# Designing a minibinder for a Microgenomates carrier domain-containing protein

The starting design, a 94-residue minibinder, lays its strands across a helical face of a carrier domain-containing protein from the Microgenomates group.

Target: MSKFENINKLLLFKQTLAEFLGLDVEDIGNDDGLYEELHMQPSDLSDFLHKLGELGFDTTKTDLTKVESVDDLIETLEIEENE

Starting design: SDEYEVTAKEARRVLDGGKSKVELTAYDDNGREIKTVEFDAAAPGEAKVYEVEVTVDDDHEVILYIFLASNAVVVTVYDKKTERILSQAALRIQ

Predicted starting complex, target first:
Amino acid sequence: MSKFENINKLLLFKQTLAEFLGLDVEDIGNDDGLYEELHMQPSDLSDFLHKLGELGFDTTKTDLTKVESVDDLIETLEIEENE
Amino acid sequence: SDEYEVTAKEARRVLDGGKSKVELTAYDDNGREIKTVEFDAAAPGEAKVYEVEVTVDDDHEVILYIFLASNAVVVTVYDKKTERILSQAALRIQ
């Protein structure tokens, strides 16, 4: 893994989510509920994941039945490594 | 005395010999172009990772840590001598 690759991926993720929702990045909290606070439908989340796949994110481990918050989604994408 | 700054501000799609490439340009805090770098475009579903070392002058050497996607490029600019991140940008390829 290249130095700062995770930080770059996280920045791209957040910017892409903000654009998808029509928000500024600073208006999205990591603890925000995707459905509750950000008002996504399951089809919106599926569409967003497809967009992330086009950007080179590995979405194969994301179980949409188990994600609720922005942090949950980030975890399934394996953007943050604890090493 | 002042903090040194370098920021990637532009990512553009260009044609070079009929091939689609991405041109990334970084500037200092006076608006002076420090470096322009070109990459082959990434296909949808692909990502490419690059490190580009730039010697700006005797006192400033930076590394551009680049994540290139099909329609976006993300850059972390790292100062080798101070070991600090100078800037981060996520740019759409124009």
């Amino acid at each position: 893994m290249s130095k700062f690759e995770n930080i770059n991926k996280l920045l791209l993720f957040k910017q892409t989510l903000a654009e998808f929702l029509g928000l500024d990045v600073e208006d999205i909290g990591n603890d925000d509920g995707l459905y509750e606070e950000l008002h996504m439908q399951p089809s919106d989340l599926s569409d967003f994941l497809h967009k992330l796949g086009e950007l080179g994110f590995d979405t194969t481990k994301t179980d949409l039945t188990k994600v609720e918050s922005v942090d949950d989604l980030i975890e399934t994408l394996e953007i943050e490594e604890n090493e | 005395s002042d903090e040194y700054e370098v920021t990637a501000k532009e990512a553009r799609r260009v044609l070079d010999g009929g091939k689609s490439k991405v041109e990334l340009t970084a500037y200092d805090d006076n608006g002076r172009e420090i470096k322009t770098v070109e990459f082959d475009a990434a296909a949808p579903g692909e990502a490419k990772v690059y490190e580009v070392e730039v010697t700006v002058d005797d006192d400033h050497e930076v590394i551009l840590y680049i994540f290139l996607a099909s329609n976006a490029v993300v850059v972390t600019v790292y100062d080798k001598k101070t070991e600090r991140i100078l800037s981060q940008a996520a740019l759409r390829i124009q």

The binder's Y65, F67, V74 and T76 cover the target's F4, N8, L11 and L12. Binder loops reach the target's E54 and L55, while the binder's R92 forms a salt bridge with target E19 and a hydrogen bond with T16.

However plausible, all structures and binding effects here are computed, not measured. Each round makes swaps in the binder's best sequence so far, called the parent sequence.

## The strands and their edges

Problem 1. What follows from E to D at position 46, E to Q at 51 and Y to R at 65?

Solution. Predicted binding is much weaker, with no reliable pose. The glutamates only graze the target, whereas Y65 lies against the target's K3 and F4. Arginine may suit that aromatic, positively charged patch poorly.

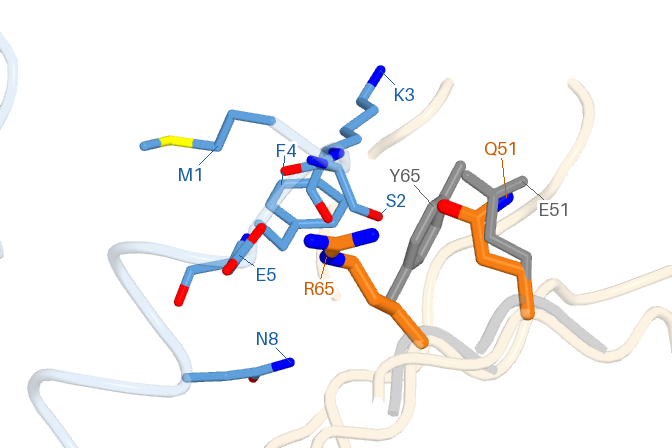
Y65R and E51Q, overlaid on the earlier pose near target K3, F4 and E5, with old side chains gray, new ones orange and target residues blue. Only one of the repeated predictions is pictured each time, with dashes for its possible hydrogen bonds; the text counts only contacts that most of the models share.

Problem 2. What about I to V at position 66, F to K at 67 and A to I at 69?

Solution. The variant comes out far behind in the prediction and cannot be placed confidently. F67 covers the target's K9 and L12, so lysine there could repel the first and shield the second poorly.

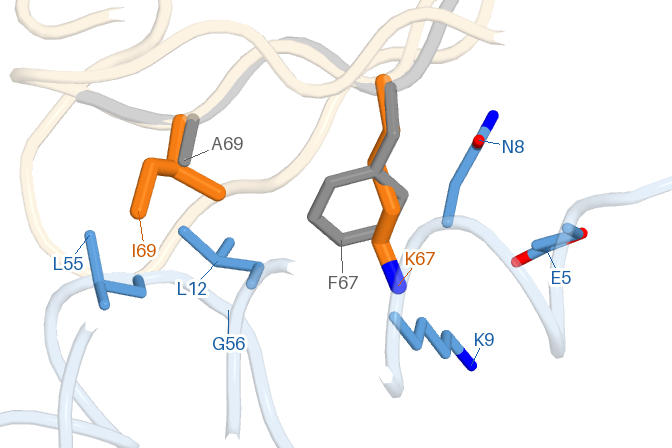
F67K and A69I, overlaid on the earlier pose near target K9, L12 and L55.

Problem 3. How does the design take N to P at position 71, A to G at 90 and R to K at 92?

Solution. It is predicted to bind far worse, with an uncertain pose. Glycine removes the methyl group resting on the target's Q15, and both glycine in a strand and proline in a loop could disturb the backbone.

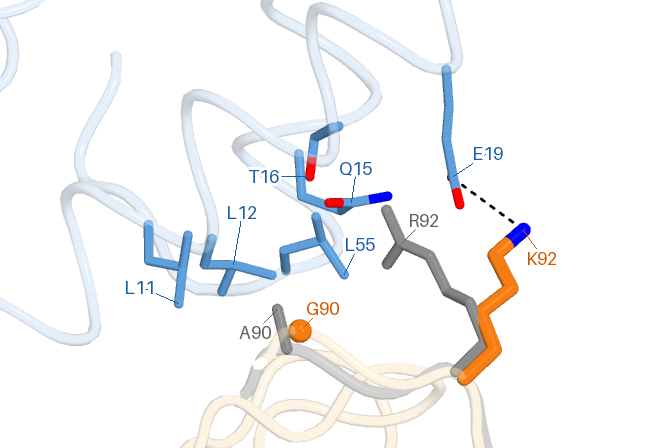
R92K and A90G near target Q15, T16 and E19.

Problem 4. What comes of Y to F at position 65, I to V at 85 and R to A at 92?

Solution. Predicted binding is reduced. F65 and V85 both still meet the target's F4, but A92 loses the links to target T16 and E19. That loss may contribute, though no swap is tested alone.

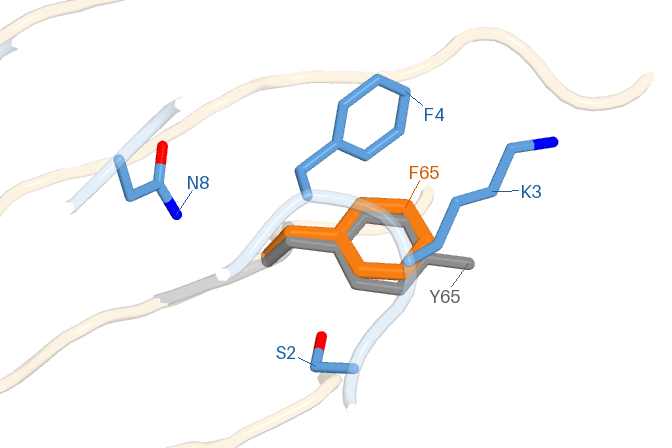
Y65F beside target K3, F4 and N8.

Problem 5. What happens with V to H at position 49, I to T at 66 and V to Q at 75?

Solution. The modelled interface deteriorates sharply, leaving no dependable pose. V49 rests on the target's E5, while I66 and V75 just brush target N8. Polar replacements in these strands might unsettle the binder's own fold.

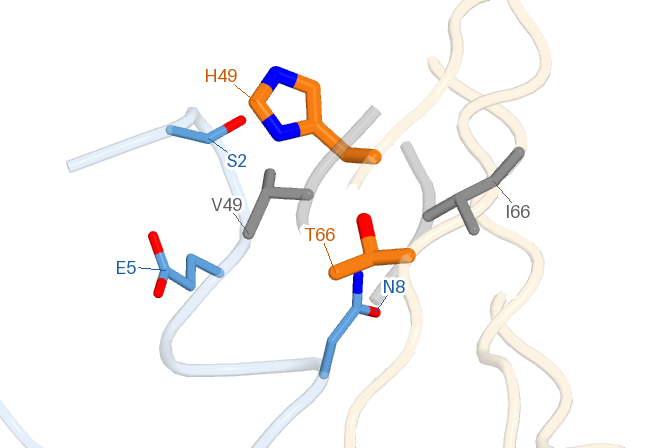
V49H and I66T, overlaid on the earlier pose near target S2, E5 and N8.

## Across the target's N-terminal helix

Problem 6. What is the effect of A to K at position 43, F to L at 67 and Y to A at 78?

Solution. The design is predicted to bind better and becomes the parent sequence. L67 keeps the target's K9 and L12 and adds N8. A78 still touches target F4 but releases K3, which now forms a salt bridge with the binder's E83. K43 only grazes target E54. Smaller side chains may let the sheet settle closer, but the credit is shared.

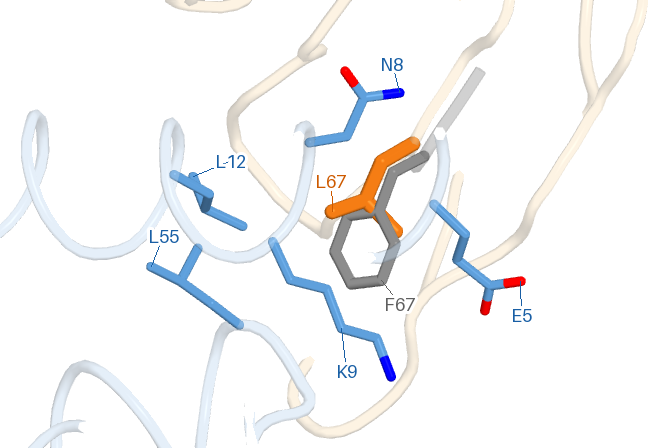
F67L among target N8, K9 and L12.

Problem 7. What follows from Y to M at position 65, A to V at 69 and V to I at 75?

Solution. Predicted binding is much reduced. M65 keeps the tyrosine's contacts, I75 stays marginal, and V69 reaches the target's L12 as well as L55. However, the binder's S70 loses its hydrogen bond to the backbone of target E54, perhaps because valine shifts the loop.

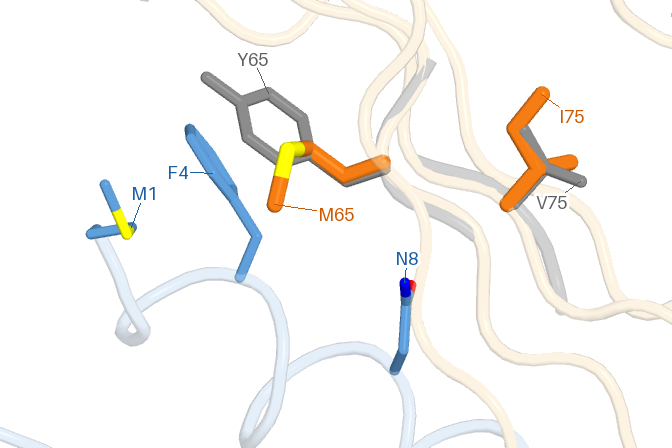
Y65M and V75I near target F4 and N8.

## The loops and the neighbouring strand

Problem 8. What about S to N at position 70, N to K at 71 and R to A at 92?

Solution. This variant falls far behind in the prediction. K71 gains a salt bridge with the target's E54, but N70 loses serine's hydrogen bond to that residue's backbone, and A92 gives up target E19. The new charge pair apparently cannot compensate.

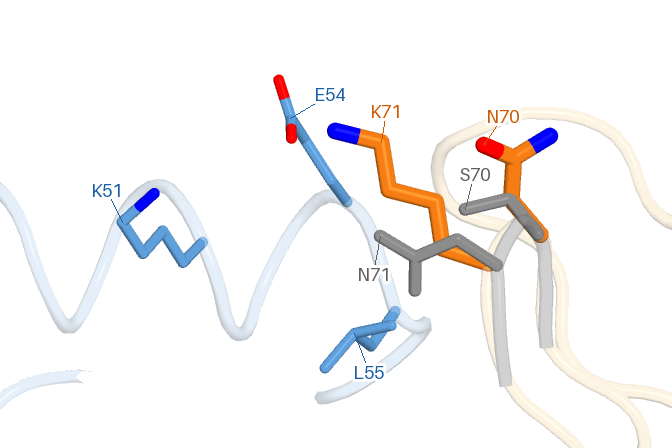
S70N and N71K near target E54 and L55.

Problem 9. How do L to I at position 67, A to I at 69 and E to Y at 83 fare?

Solution. Predicted binding is far weaker, and the pose is unresolved. Tyrosine cannot replace E83's salt bridge with the target's K3, and branched isoleucines may fit poorly against target L12 and L55.

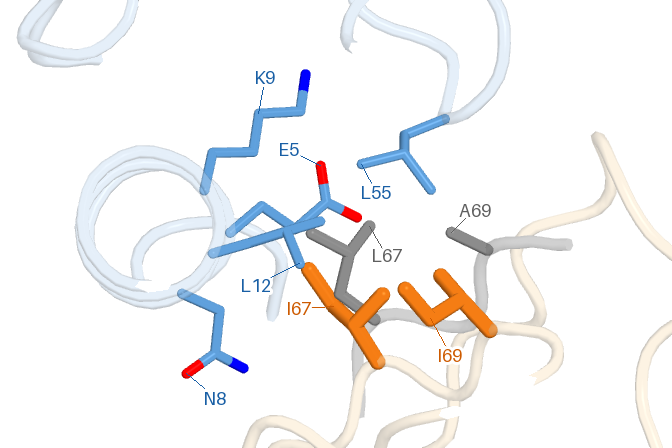
L67I and A69I near target K9, L12 and L55.

Problem 10. What comes of E to A at position 46, A to S at 47 and L to F at 67?

Solution. The modelled interface deteriorates greatly. F67 meets the same target residues as leucine, and the loop loses only faint contacts with the target's E54 and G56. The binder's T76 even gains a backbone hydrogen bond with target N8, so the contacts do not explain the drop.

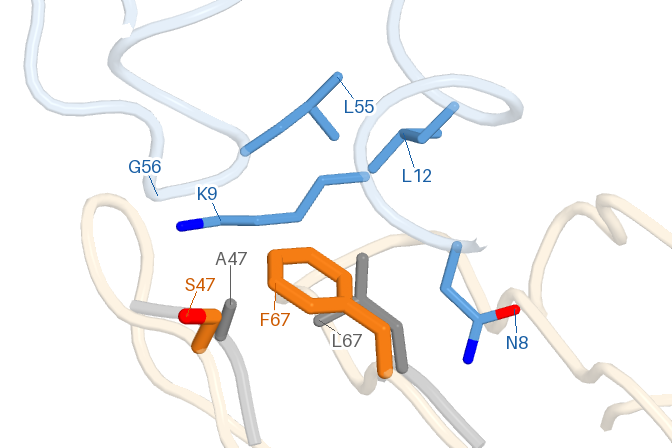
L67F and A47S near target K9, L12 and L55.

Problem 11. What happens with K to R at position 43, V to Q at 74 and T to Y at 76?

Solution. The design is predicted to bind much worse and finds no trustworthy pose. V74 nestles against the target's N8, L11 and L12, while T76 hydrogen-bonds to N8. Longer side chains probably crowd this central patch.

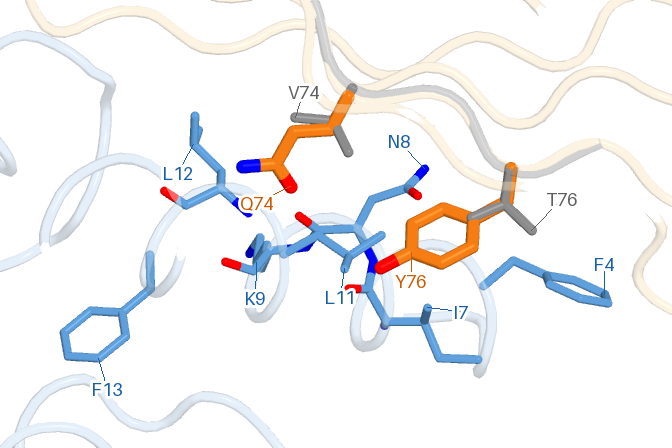
T76Y and V74Q, overlaid on the earlier pose near target F4, N8, L11 and L12.

Problem 12. What about Y to H at position 65, L to V at 67 and I to F at 85?

Solution. Predicted binding is greatly reduced, and the placement is uncertain. Y65 and I85 both touch the target's F4, so their replacements may disrupt that packing, while valine could fall short of leucine's reach to target L12.

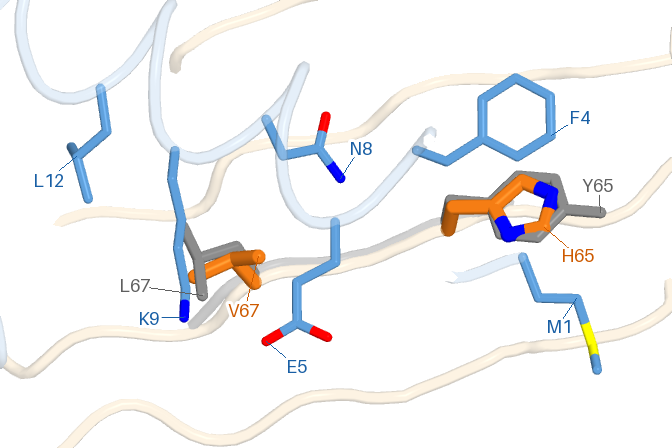
Y65H and L67V near target F4, N8 and L12.

Problem 13. What follows from G to I at position 45, A to R at 47 and E to K at 83?

Solution. The prediction puts it far behind, without a settled pose. G45 makes a backbone hydrogen bond with the target's E54, a close approach that isoleucine may obstruct. K83 would also set a positive charge against target K3.

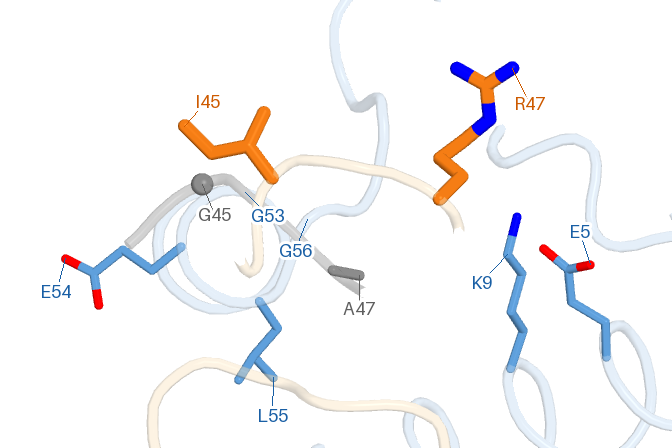
A47R and G45I, overlaid on the earlier pose near target E54, L55 and G56.

## The sheet around the target's L11 and L12

Problem 14. What is the effect of V to A at position 75, A to V at 90 and R to Q at 92?

Solution. The modelled interface improves, and this becomes the parent sequence. V90 touches the target's L11 as well as Q15, the binder's E83 now also meets target F4, and A75 remains peripheral. Q92 makes no lasting contact, so the salt bridge with target E19 is dispensable here. Added nonpolar packing is a plausible reason, although no swap is isolated.

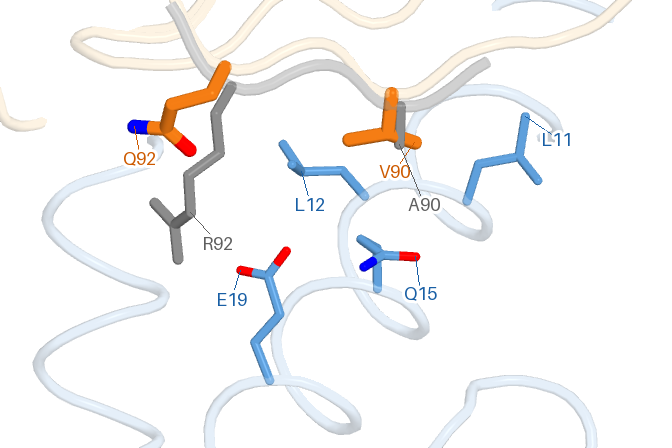
A90V and R92Q near target L11, Q15 and E19.

Problem 15. How do V to F at position 49, S to E at 70 and T to S at 76 fare?

Solution. Predicted binding is about unchanged, so the parent sequence stays. F49 spreads from the target's E5 onto S2 and F4. S76 keeps the hydrogen bond to target N8 but leaves F4, E70 loses target E54, and the binder's L67 slips off target L12. Gains and losses may cancel.

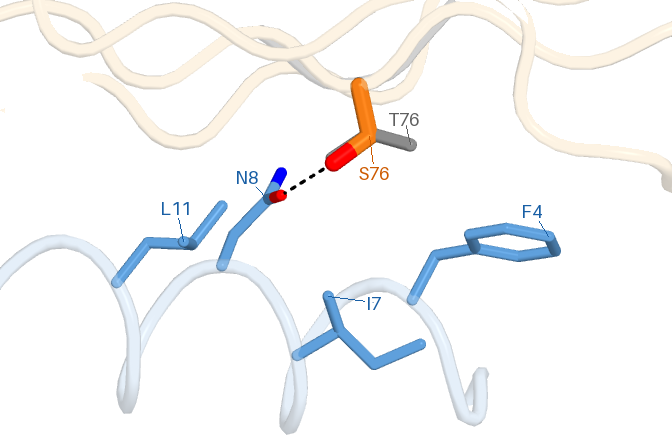
T76S near target F4 and N8.

Problem 16. What comes of Y to F at position 65, V to A at 74 and Q to E at 88?

Solution. The variant comes out roughly level in the prediction and is not kept. F65 and E88 preserve the old contacts. A74 releases the target's L11 and L12, but the binder's V90 reaches L12, possibly compensating. The binder's T76 gains a backbone hydrogen bond with target N8, while E83 loses its salt bridge.

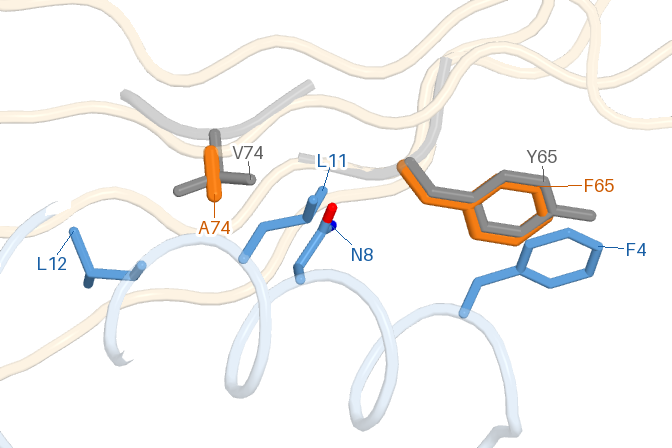
V74A and Y65F near target F4, N8, L11 and L12.

Problem 17. What happens with A to P at position 42, A to S at 47 and L to W at 67?

Solution. Predicted binding is much weaker. W67 retains leucine's partners and adds the target's F57, while P42 and S47 barely engage the target. New contacts form with target S2 and K3, though the binder's E83 leaves target F4. The contacts offer no clear cause, but tryptophan's bulk could be a strain.

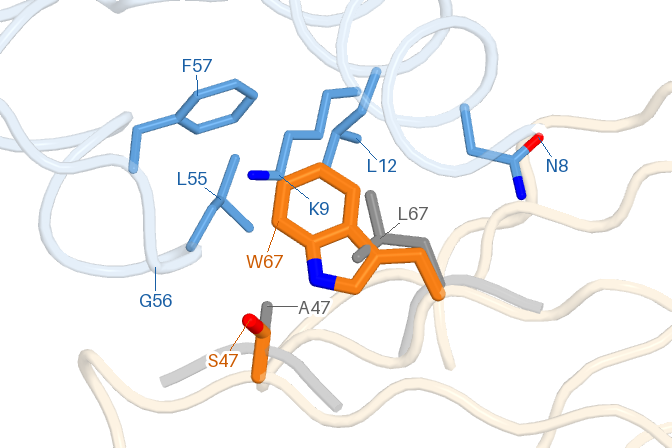
L67W and A47S near target L12, L55 and F57.

Problem 18. What about G to Y at position 45, E to N at 46 and V to Y at 74?

Solution. The design is predicted to bind far worse, with no credible pose. Large rings replace small residues at close approaches to the target's E54 and its N8, L11 and L12, so crowding is a likely cause.

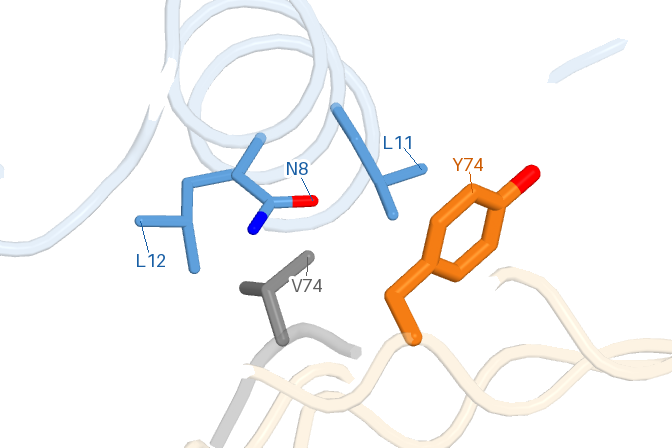
V74Y against target N8, L11 and L12.

## What the target wants

The best design comes from round 14. It carries K43, L67, A75, A78, V90 and Q92, has a confidently modelled interface and is predicted to bind better than the start.

Final design: SDEYEVTAKEARRVLDGGKSKVELTAYDDNGREIKTVEFDAAKPGEAKVYEVEVTVDDDHEVILYILLASNAVVATVADKKTERILSQAVLQIQ

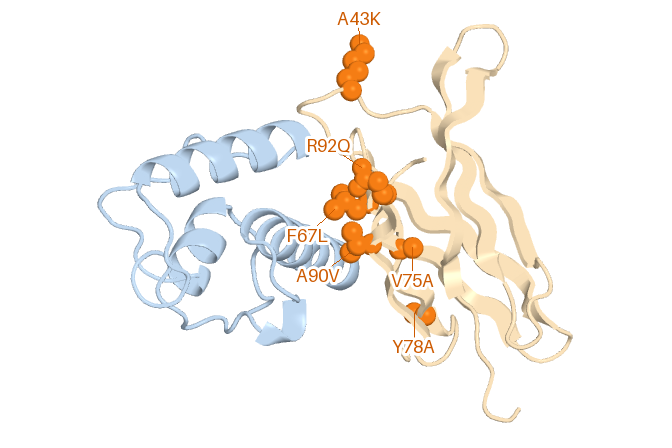
The final complex, with the target pale blue, the binder pale orange and side chains that differ from the start as orange spheres.

The predictions favor compact, mostly nonpolar side chains over the target's N8, L11 and L12: leucine at binder position 67, valine or alanine at 74, and valine at 90. Around target F4 they favor tyrosine or phenylalanine at 65, with I85 and a small residue at 78. Threonine or serine at 76 supplies a hydrogen bond to target N8, and E83 complements target K3.

Beside the target's E54 and L55, they favor keeping the binder's G45 and A69. S70 adds a hydrogen bond there, though neither it nor a salt bridge from position 92 appears essential.

They disfavor bulk at binder positions 45, 69, 74 and 76, lysine or tryptophan at 67, and positive charge facing target K3. Because swaps always come in groups, these preferences remain inferences, and extra contacts alone do not ensure stronger predicted binding.